A glutamate near the end of a helix stood out on the target, an Hpt domain-containing protein from Eubacteriales, because every CDR loop of the starting nanobody reached it. All structures and binding effects described here were computed, and none was measured in an experiment.

Target sequence: MTIKQCYQAMGADFEEIFQRIPSEAMIRKFAVKFPEDKSFAELTKALEQGDVETAFRAAHTIKGLCLTLGFSHLTAPASELTELLRAGRLDGSEALYDQLAQAYNRTVELLRAVD

Starting nanobody: EVQLLESGGGEVQPGGSLRLSCAASGFTFEWRSMSWYRQAPGKQREWVSTIRYSGETIYAESVKGRFTISRDNAKNTLYLQMSSLRAEDTAVYYCARKKLGSKDVEDPESYDVWGQGTLVTVKP

Computed backbone of the complex, before any changes:
């Protein structure tokens, strides 16, 4: 599938990122590297360990990366989780984490199908 | 809704084998650590084994070398392969999802979702 089709399938706005990076080839180059970023695995590890400060930094990095790539479907749950963790809280993080994890898995699966 | 459903229990002779399955739904199974517990009649629930989201496995000393925990993330399924079964392995077996932030895999309070269990009976 093309990177434009991939954005459509994940529920992201390809035209938004194209206005900022007016090259489909460049968007594809950056987007297909998203599965290689370790921030989600770091978030998972930090949450498993109850390390709220490290989890906050990982969630904040994920939010920033998703904003840059126009992955709006990930930005919303990442933002909510980031704010919860900024406040030093684990209560309520499981539901937000599960939402983010589901969207993350779908996004990675789609990006790996890009030609 | 988050659900765990065990299956594969039954009667077996001493020295026999069984494979338990736990079907998970309603959450992203791949990223969660999972455990097997068991409860014999009149006993407290006892930790058997854990498999972490990373794939790392940990076993109770009483089952080490006889039981193998595994997972199939594509099928959202947790497994327990049991071999060299003994009478003391007779119990209801439960799968459980570990809470984020809980560190003690042997503490039942570290788990937020439990299945209803499957009975394993090893004949005397």
């Amino acid at each position: 599938m093309t990177i434009k089709q991939c954005y459509q399938a994940m529920g992201a706005d390809f035209e938004e990122i194209f206005q900022r990076i007016p090259s489909e080839a460049m968007i594809r180059k950056f987007a297909v590297k998203f599965p290689e970023d370790k921030s989600f695995a770091e978030l998972t590890k930090a949450l498993e360990q109850g390390d709220v400060e490290t989890a906050f930094r990982a969630a904040h990095t994920i939010k920033g990366l998703c904003l840059t790539l126009g992955f709006s479907h990930l930005t919303a749950p990442a933002s909510e989780l980031t704010e919860l963790l900024r406040a030093g809280r684990l209560d309520g993080s499981e539901a937000l984490y599960d939402q983010l994890a589901q969207a993350y898995n779908r996004t990675v699966e789609l990006l790996r199908a890009v030609d | 809704e988050v659900q765990l459903l065990e299956s594969g229990g039954g009667e077996v002779q001493p020295g026999g084998s069984l494979r338990l399955s736990c079907a998970a739904s309603g959450f992203t199974f791949e990223w969660r650590s999972m455990s097997w517990y068991r409860q014999a009649p009149g006993k407290q629930r006892e930790w058997v084994s854990t498999i972490r989201y990373s794939g790392e496995t940990i076993y109770a000393e009483s089952v080490k070398g006889r039981f193998t925990i595994s997972r199939d993330n594509a099928k959202n399924t947790l497994y327990l392969q049991m071999s060299s079964l003994r009478a003391e392995d007779t119990a209801v077996y439960y799968c459980a999802r570990k809470k984020l932030g809980s560190k003690d895999v042997e503490d039942p309070e570290s788990y937020d979702v439990w299945g209803q269990g499957t009975l394993v009976t090893v004949k005397p």

Residues are numbered sequentially along each chain, without an antibody numbering scheme, and every swap was made in the binder. The glutamate, target E48, formed a hydrogen bond with binder S33 and a salt bridge with binder K98, while binder Y53 and L100 lay against it. Nearby, binder W31 rested on target F40, T44 and Y97. The acidic target residues E94 and D98 paired with binder R32, and D98 also with binder R97. This design served as the first lead.

## Variant 1: Swaps across the CDRs

Modeling suggested that, upon S33R+Y53L+L100F+S102Y, the binder lost much of its affinity for the target. All four original residues had met target E48, from the hydrogen bond of S33 to a glancing touch by S102. The variant could not be placed reliably on the target, and no single swap could be blamed.

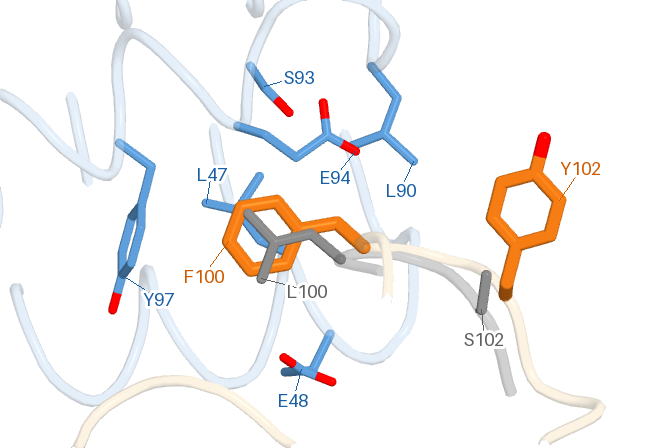
L100F and S102Y beside target L47, E48, E94 and Y97, with old side chains in gray, new ones in orange and target residues in blue. Here and below, any dashes link polar atoms that lie close in one sampled model; some don't hold up in repeat predictions, and the text doesn't count them.

## Variant 2: Aspartate at 31

Under W31D, predicted binding was far worse. The tryptophan had covered target F40, T44 and Y97 and formed a hydrogen bond with target N105. No dependable complex emerged with aspartate, probably because a small, charged side chain is a poor partner for a largely nonpolar patch.

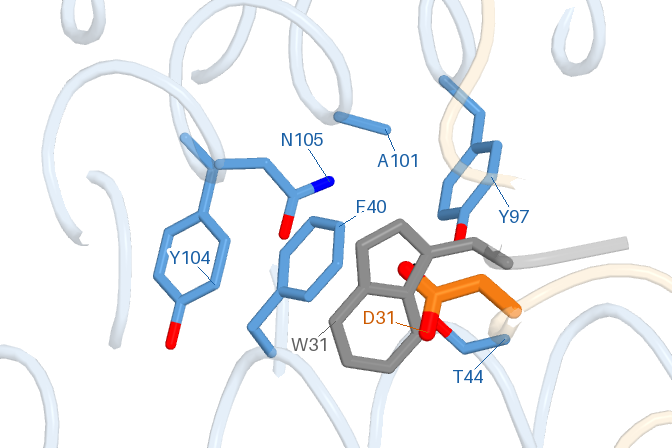
W31D with target F40, T44, Y97 and N105.

## Variant 3: Aspartate at 30

With the current lead as the baseline, E30D raised predicted affinity, and the swap was kept. Both acids formed a hydrogen bond with target N105, so the contacts did not explain the gain. Aspartate is one methylene shorter and may have given up less freedom in making the same bond.

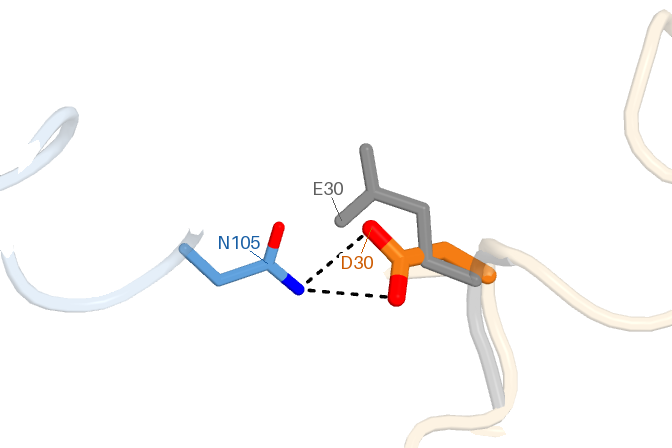
E30D beside target N105.

## Variant 4: Leucine at 29

The F29L variant's modeled affinity appeared higher than that of the current lead, and it was carried forward. Neither residue touched the target consistently, but the neighbors shifted. Binder F27 settled against target D98, T28 exchanged its hydrogen bonds to D98 for packing on target Q102, and W31 traded packing on target Y97 for a backbone hydrogen bond to it. Leucine plausibly acted by adjusting the shape of CDR1.

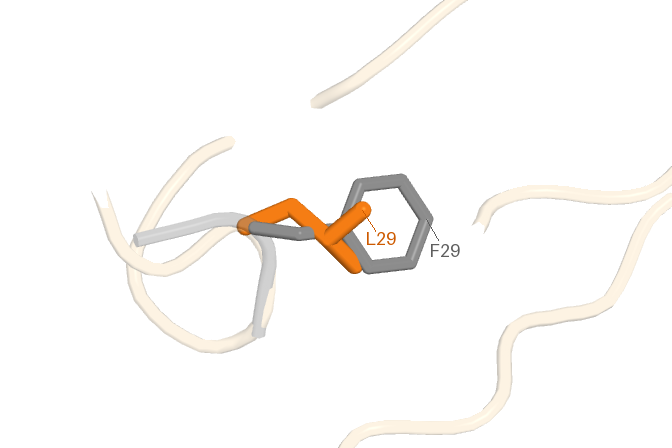
F29L, with no target residue near enough to be drawn.

## Variant 5: Tryptophan at 28

Modeling indicated that, upon T28W, the binder suffered a large loss of affinity. Threonine had sat against target Q102, whereas the variant found no convincing binding position. The indole ring may have been too bulky for the space beside this target helix.

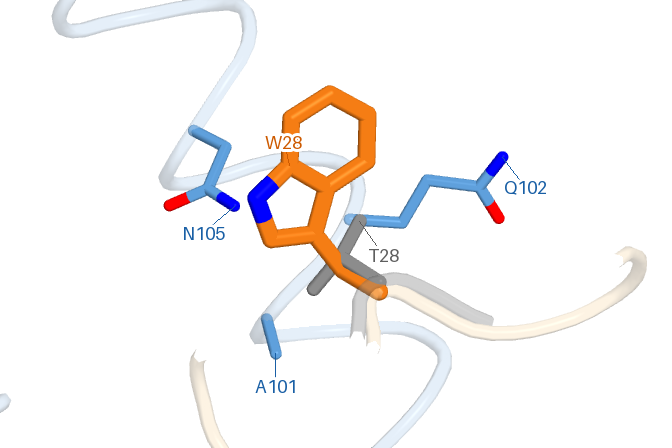
T28W with target A101, Q102 and N105.

## Variant 6: Positions 27, 28 and 53

Under F27H+T28Q+Y53Q, computed binding was much worse, and the binder sat differently on the target. Positions 27 and 28 lost their hold on target D98 and Q102. Y53 had lain across target T44, K45 and E48, but Q53 bonded to the target backbone at L90 and G92 through E94. These new hydrogen bonds evidently did not compensate for leaving the original arrangement.

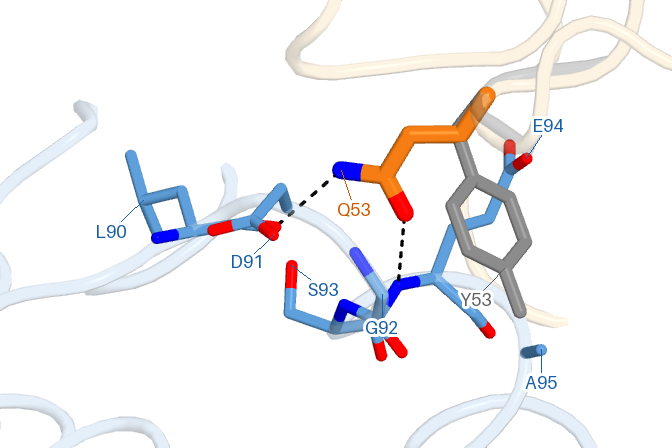
Y53Q near target L90 through A95, with the old binder laid onto the new pose.

## Variant 7: Phenylalanine at 100

Relative to the current lead, L100F lowered predicted affinity. Phenylalanine preserved leucine's contacts with target L47, E48, E94 and Y97 and also reached L90 and S93. In CDR1, W31 gained packing and R32 gained a salt bridge to target E48. However, T28 left target Q102, D30 lost its hydrogen bond to target N105, and W31 lost its backbone bond to target Y97. Those distant losses may have outweighed the gains.

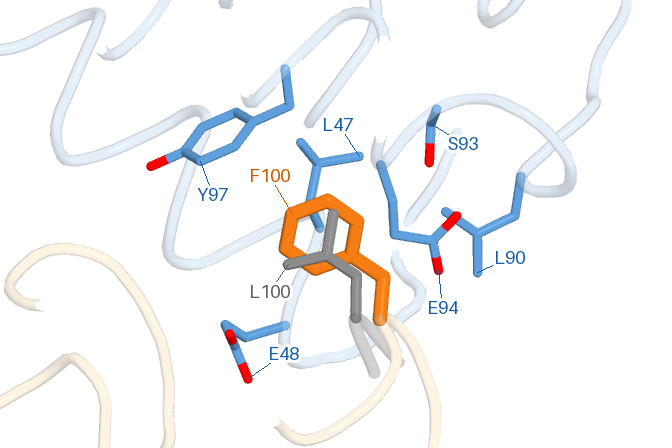
L100F among target L47, E48, L90, S93, E94 and Y97.

## Variant 8: Positions 32, 53, 101 and 102

The R32K+Y53M+G101N+S102A variant seemed far weaker than the current lead in the model, with no trustworthy bound structure. The swaps altered the arginine bridging target E94 and D98, the ring lying on target T44, K45 and E48, and the glycine bonded to the backbone of target L47. Their effects could not be separated.

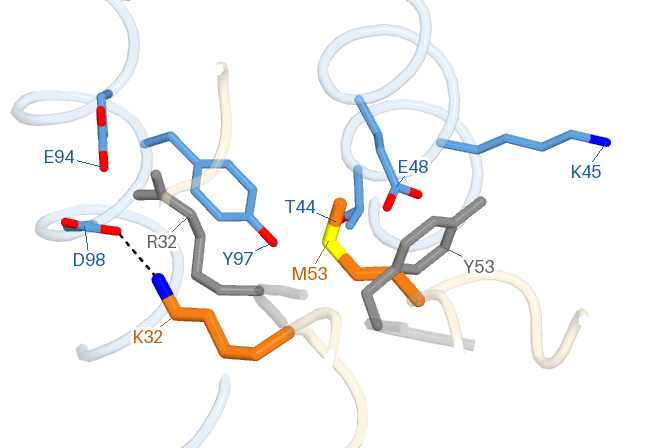
Y53M and R32K with target T44, K45, E48, E94, Y97 and D98.

## Variant 9: Leucine at 103

Modeling suggested that K103L cost the binder much of its affinity. Lysine had only grazed target Q49, yet the variant adopted another pose, with leucine against target D98 and Q102. So faint an original contact did not explain the loss. An exposed nonpolar side chain may have encouraged a competing arrangement, or the positive charge may have suited this acidic site.

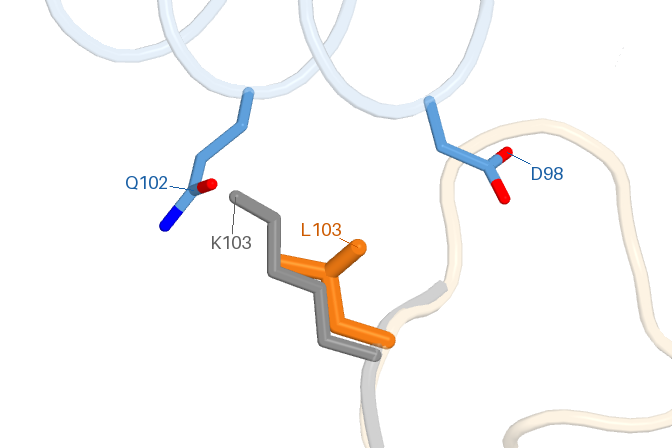
K103L with target D98 and Q102, the old binder superimposed on the new pose.

## Variant 10: Histidine at 32

Under R32H, binding was predicted to be far worse. Histidine still leaned on target Y97, but a hydrogen bond to target D98 replaced the salt bridges to E94 and D98. Being shorter than arginine and mostly uncharged at neutral pH, it presumably could not satisfy this pair of acids.

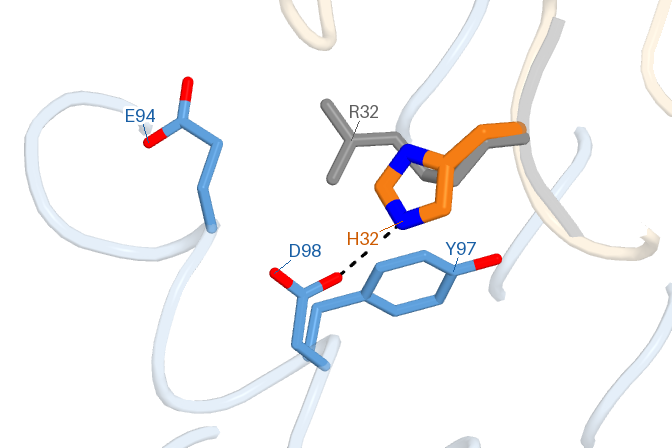
R32H beside target E94, Y97 and D98.

## Variant 11: Positions 28, 30, 32 and 101

Against the current lead, T28F+D30N+R32H+G101Y sharply lowered computed affinity and left the binder's placement uncertain. The set included R32H, already costly alone, and another large ring at position 28. Tyrosine might also have crowded the close backbone approach of G101 to target L47, although that swap was never tested by itself.

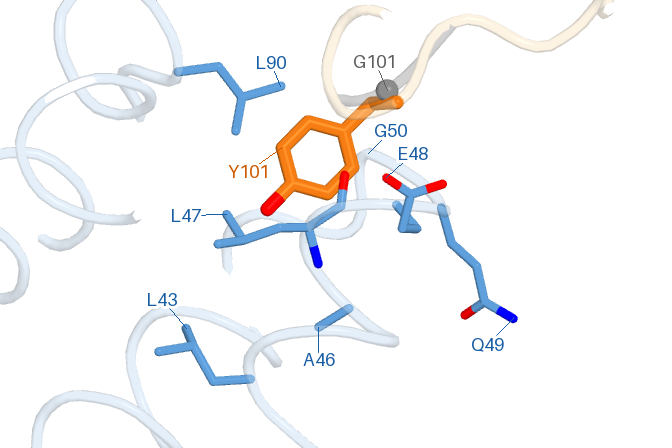
G101Y near target L47, E48, Q49 and G50, with the variant laid onto the earlier design's pose.

## Variant 12: Positions 28, 31 and 33

The T28V+W31F+S33T variant's predicted affinity was higher than that of the current lead, which it replaced. V28 extended its packing from target Q102 to A101 and N105. F31 gave up tryptophan's hydrogen bonds but kept a ring against target F40, A101 and Y104, and T33 added a backbone hydrogen bond to target E48.

Elsewhere, binder G26 bonded to target Q102, and binder R32 and R97 gained salt bridges to target E48 and E94, respectively, while D30 released target N105. The swaps together appeared to seat CDR1 more snugly.

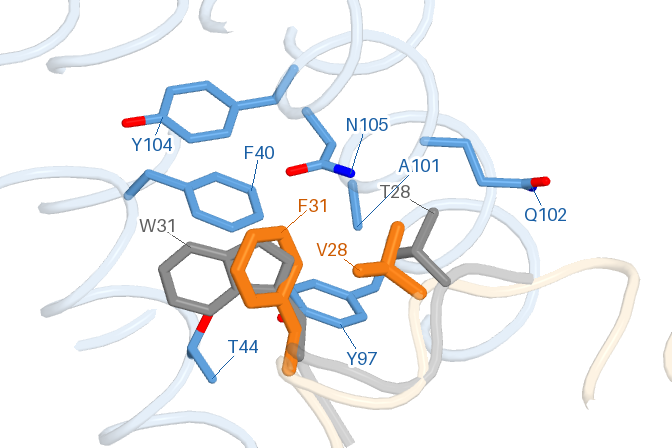
W31F and T28V with target F40, A101, Q102, Y104 and N105.

## Variant 13: Swaps along CDR3

Modeling suggested that, upon L100F+D104N+E106R+E109A, the binder gained affinity, and all four swaps were kept. F100 added target L90 to leucine's contacts, and binder K98 gained a hydrogen bond to the backbone of target E48. The other swapped positions made no lasting contact before or after, but replacing their acids may have eased long-range repulsion from the acidic site. Since L100F alone had been unfavorable, its effect here may have depended on its companions or on the remodeled CDR1.

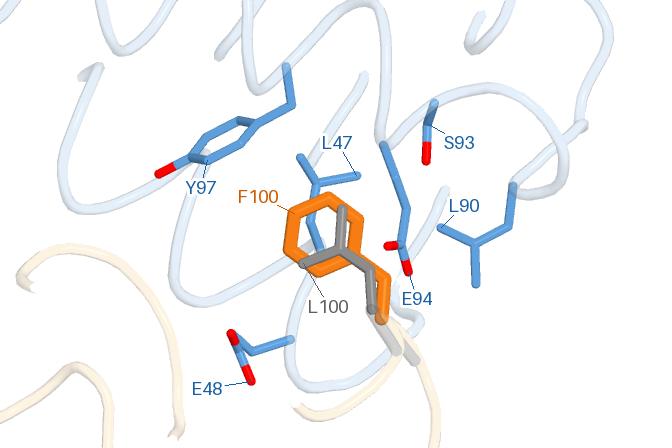
L100F with target L47, E48, L90, E94 and Y97.

## Variant 14: Position 103 revisited

Under K103L, modeled binding was far worse than that of the current lead. By now the lysine formed a hydrogen bond with the backbone of target Q49, which a leucine side chain cannot do. The binder changed pose, leaving L103 just brushing target Q102.

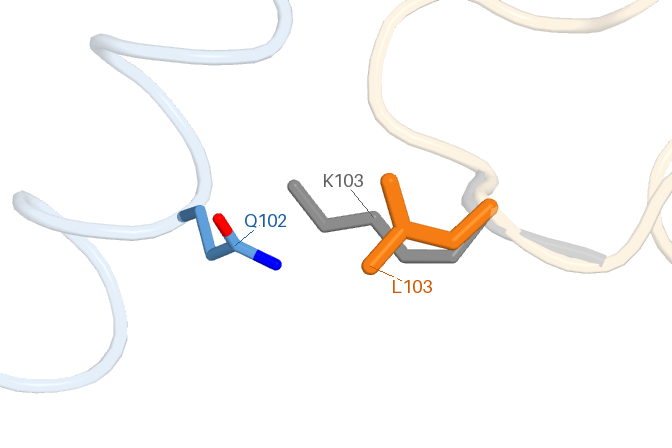
K103L near target Q102, with the old binder laid onto the new pose.

## Variant 15: Positions 52, 99 and 103

With the current lead as the baseline, R52S+K99R+K103L greatly reduced expected affinity, and no credible complex was found. Binder R52 had made no stable contact, and K99 had only skimmed target E94. K103L could have accounted for the loss, so little was learned about its companions.

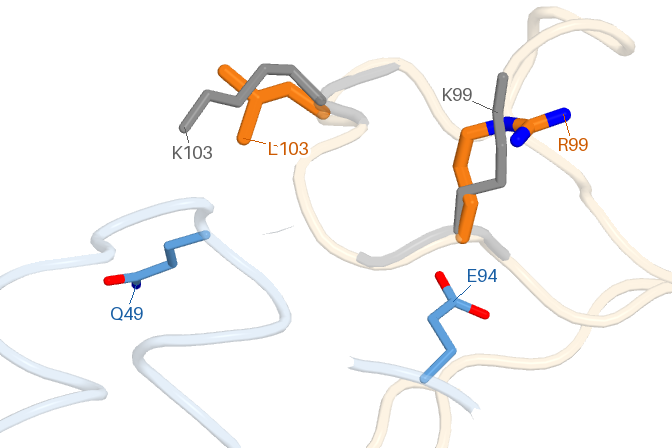
K103L and K99R near target Q49 and E94, with the variant superimposed on the earlier design's pose.

## Variant 16: Positions 56, 103 and 107

The E56S+K103L+D107N variant's computed affinity appeared far below that of the current lead, and its position on the target was unresolved. Neither binder acid had engaged the target steadily. Removing them did not offset K103L, suggesting that the lysine facing target Q49 supplied more than net charge.

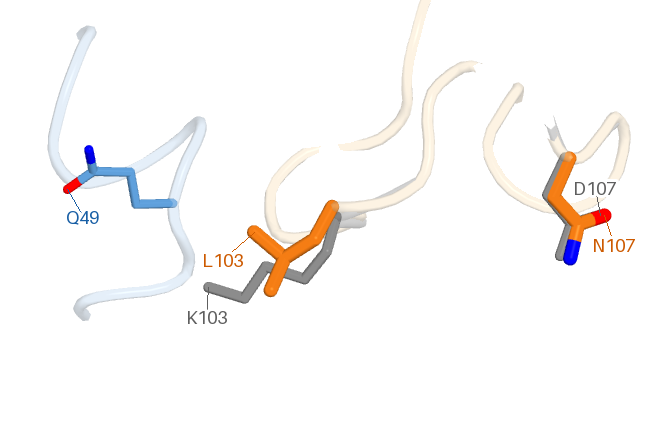
K103L and D107N with target Q49, the variant laid onto the earlier design's pose.

## Variant 17: Serine at 56

Modeling suggested that, upon E56S, the binder retained about the same affinity, and the current lead stayed in place. Neither side chain made persistent contact with the target. Removing a negative charge was therefore no guarantee of a gain.

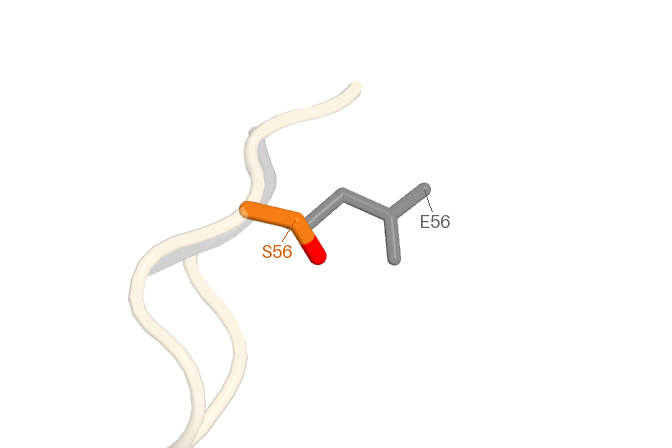
E56S, with no target residue close enough to be shown.

## Variant 18: Valine at 100

Under F100V, predicted binding was much worse. Valine kept the backbone hydrogen bond to target E94 and still touched L47 and L90, but it no longer reached E48 or Y97. Binder T33, K98 and G101 each lost a hydrogen bond with target E48 as well. Valine was probably too short to span a surface that both leucine and phenylalanine had covered.

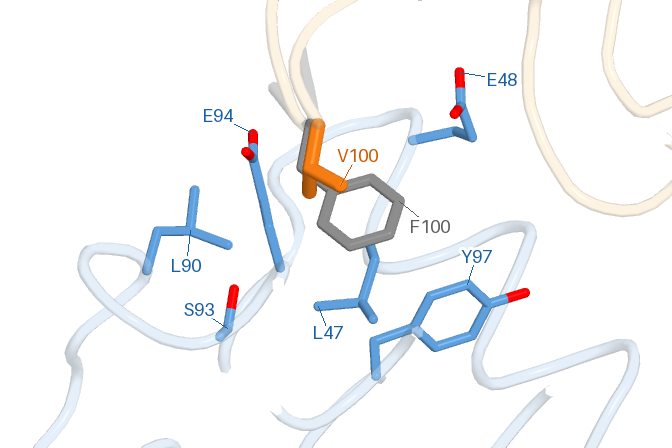
F100V among target L47, E48, L90, E94 and Y97.

## Variant 19: Positions 30, 102 and 103

Compared with the current lead, D30S+S102Q+K103L lowered modeled affinity steeply and yielded no reliable pose. Binder D30 no longer had a steady partner, and S102 lay only at the fringe of target E48. Loss of the lysine bonded to target Q49 was the likeliest cause, though the other swaps could have contributed.

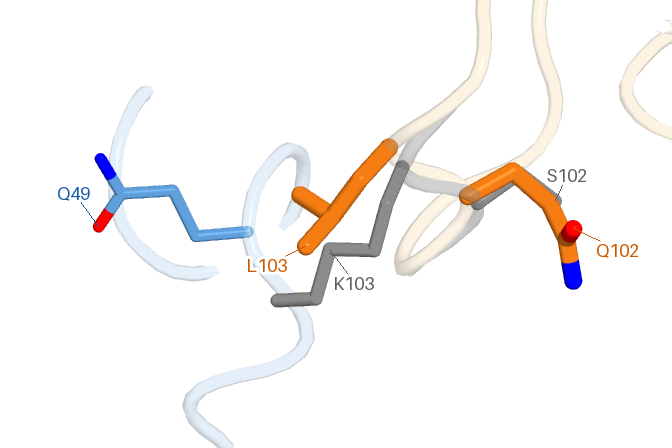
K103L and S102Q near target Q49, with the variant laid onto the earlier design's pose.

## What the target wanted

The best design overall was variant 13, which carried T28V+F29L+E30D+W31F+S33T+L100F+D104N+E106R+E109A. It was predicted to bind far better than the starting nanobody, and its interface was modeled with confidence.

Final nanobody: EVQLLESGGGEVQPGGSLRLSCAASGFVLDFRTMSWYRQAPGKQREWVSTIRYSGETIYAESVKGRFTISRDNAKNTLYLQMSSLRAEDTAVYYCARKKFGSKNVRDPASYDVWGQGTLVTVKP

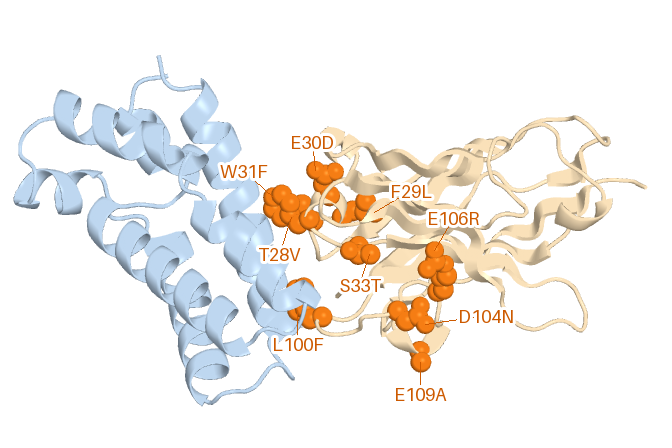
The final complex, with the target in pale blue, the binder in pale orange and side chains that differ from the start as orange spheres.

The predictions favored a binder that met the target's acids with long, positive side chains. Binder R32 bridged target E48, E94 and D98, supported by binder R97 and K98, while binder K103 held the backbone of target Q49. Target E48 also took a hydroxyl at binder position 33, a tyrosine ring at 53 and the backbone of a glycine at 101, although none of these positions was varied alone.

For packing, the predictions favored an aromatic ring at binder position 31 against target F40, A101 and Y104, and a compact, branched residue at 28 beside target Q102. Position 100 called for a nonpolar side chain long enough to reach target Y97, with the choice between leucine and phenylalanine apparently depending on context. Leucine at 29 and aspartate at 30 each helped, and a less acidic CDR3 may have helped too. The swaps to avoid, by the same predictions, were a bulky ring at 28, an acid at 31, histidine at 32, valine at 100 and leucine at 103.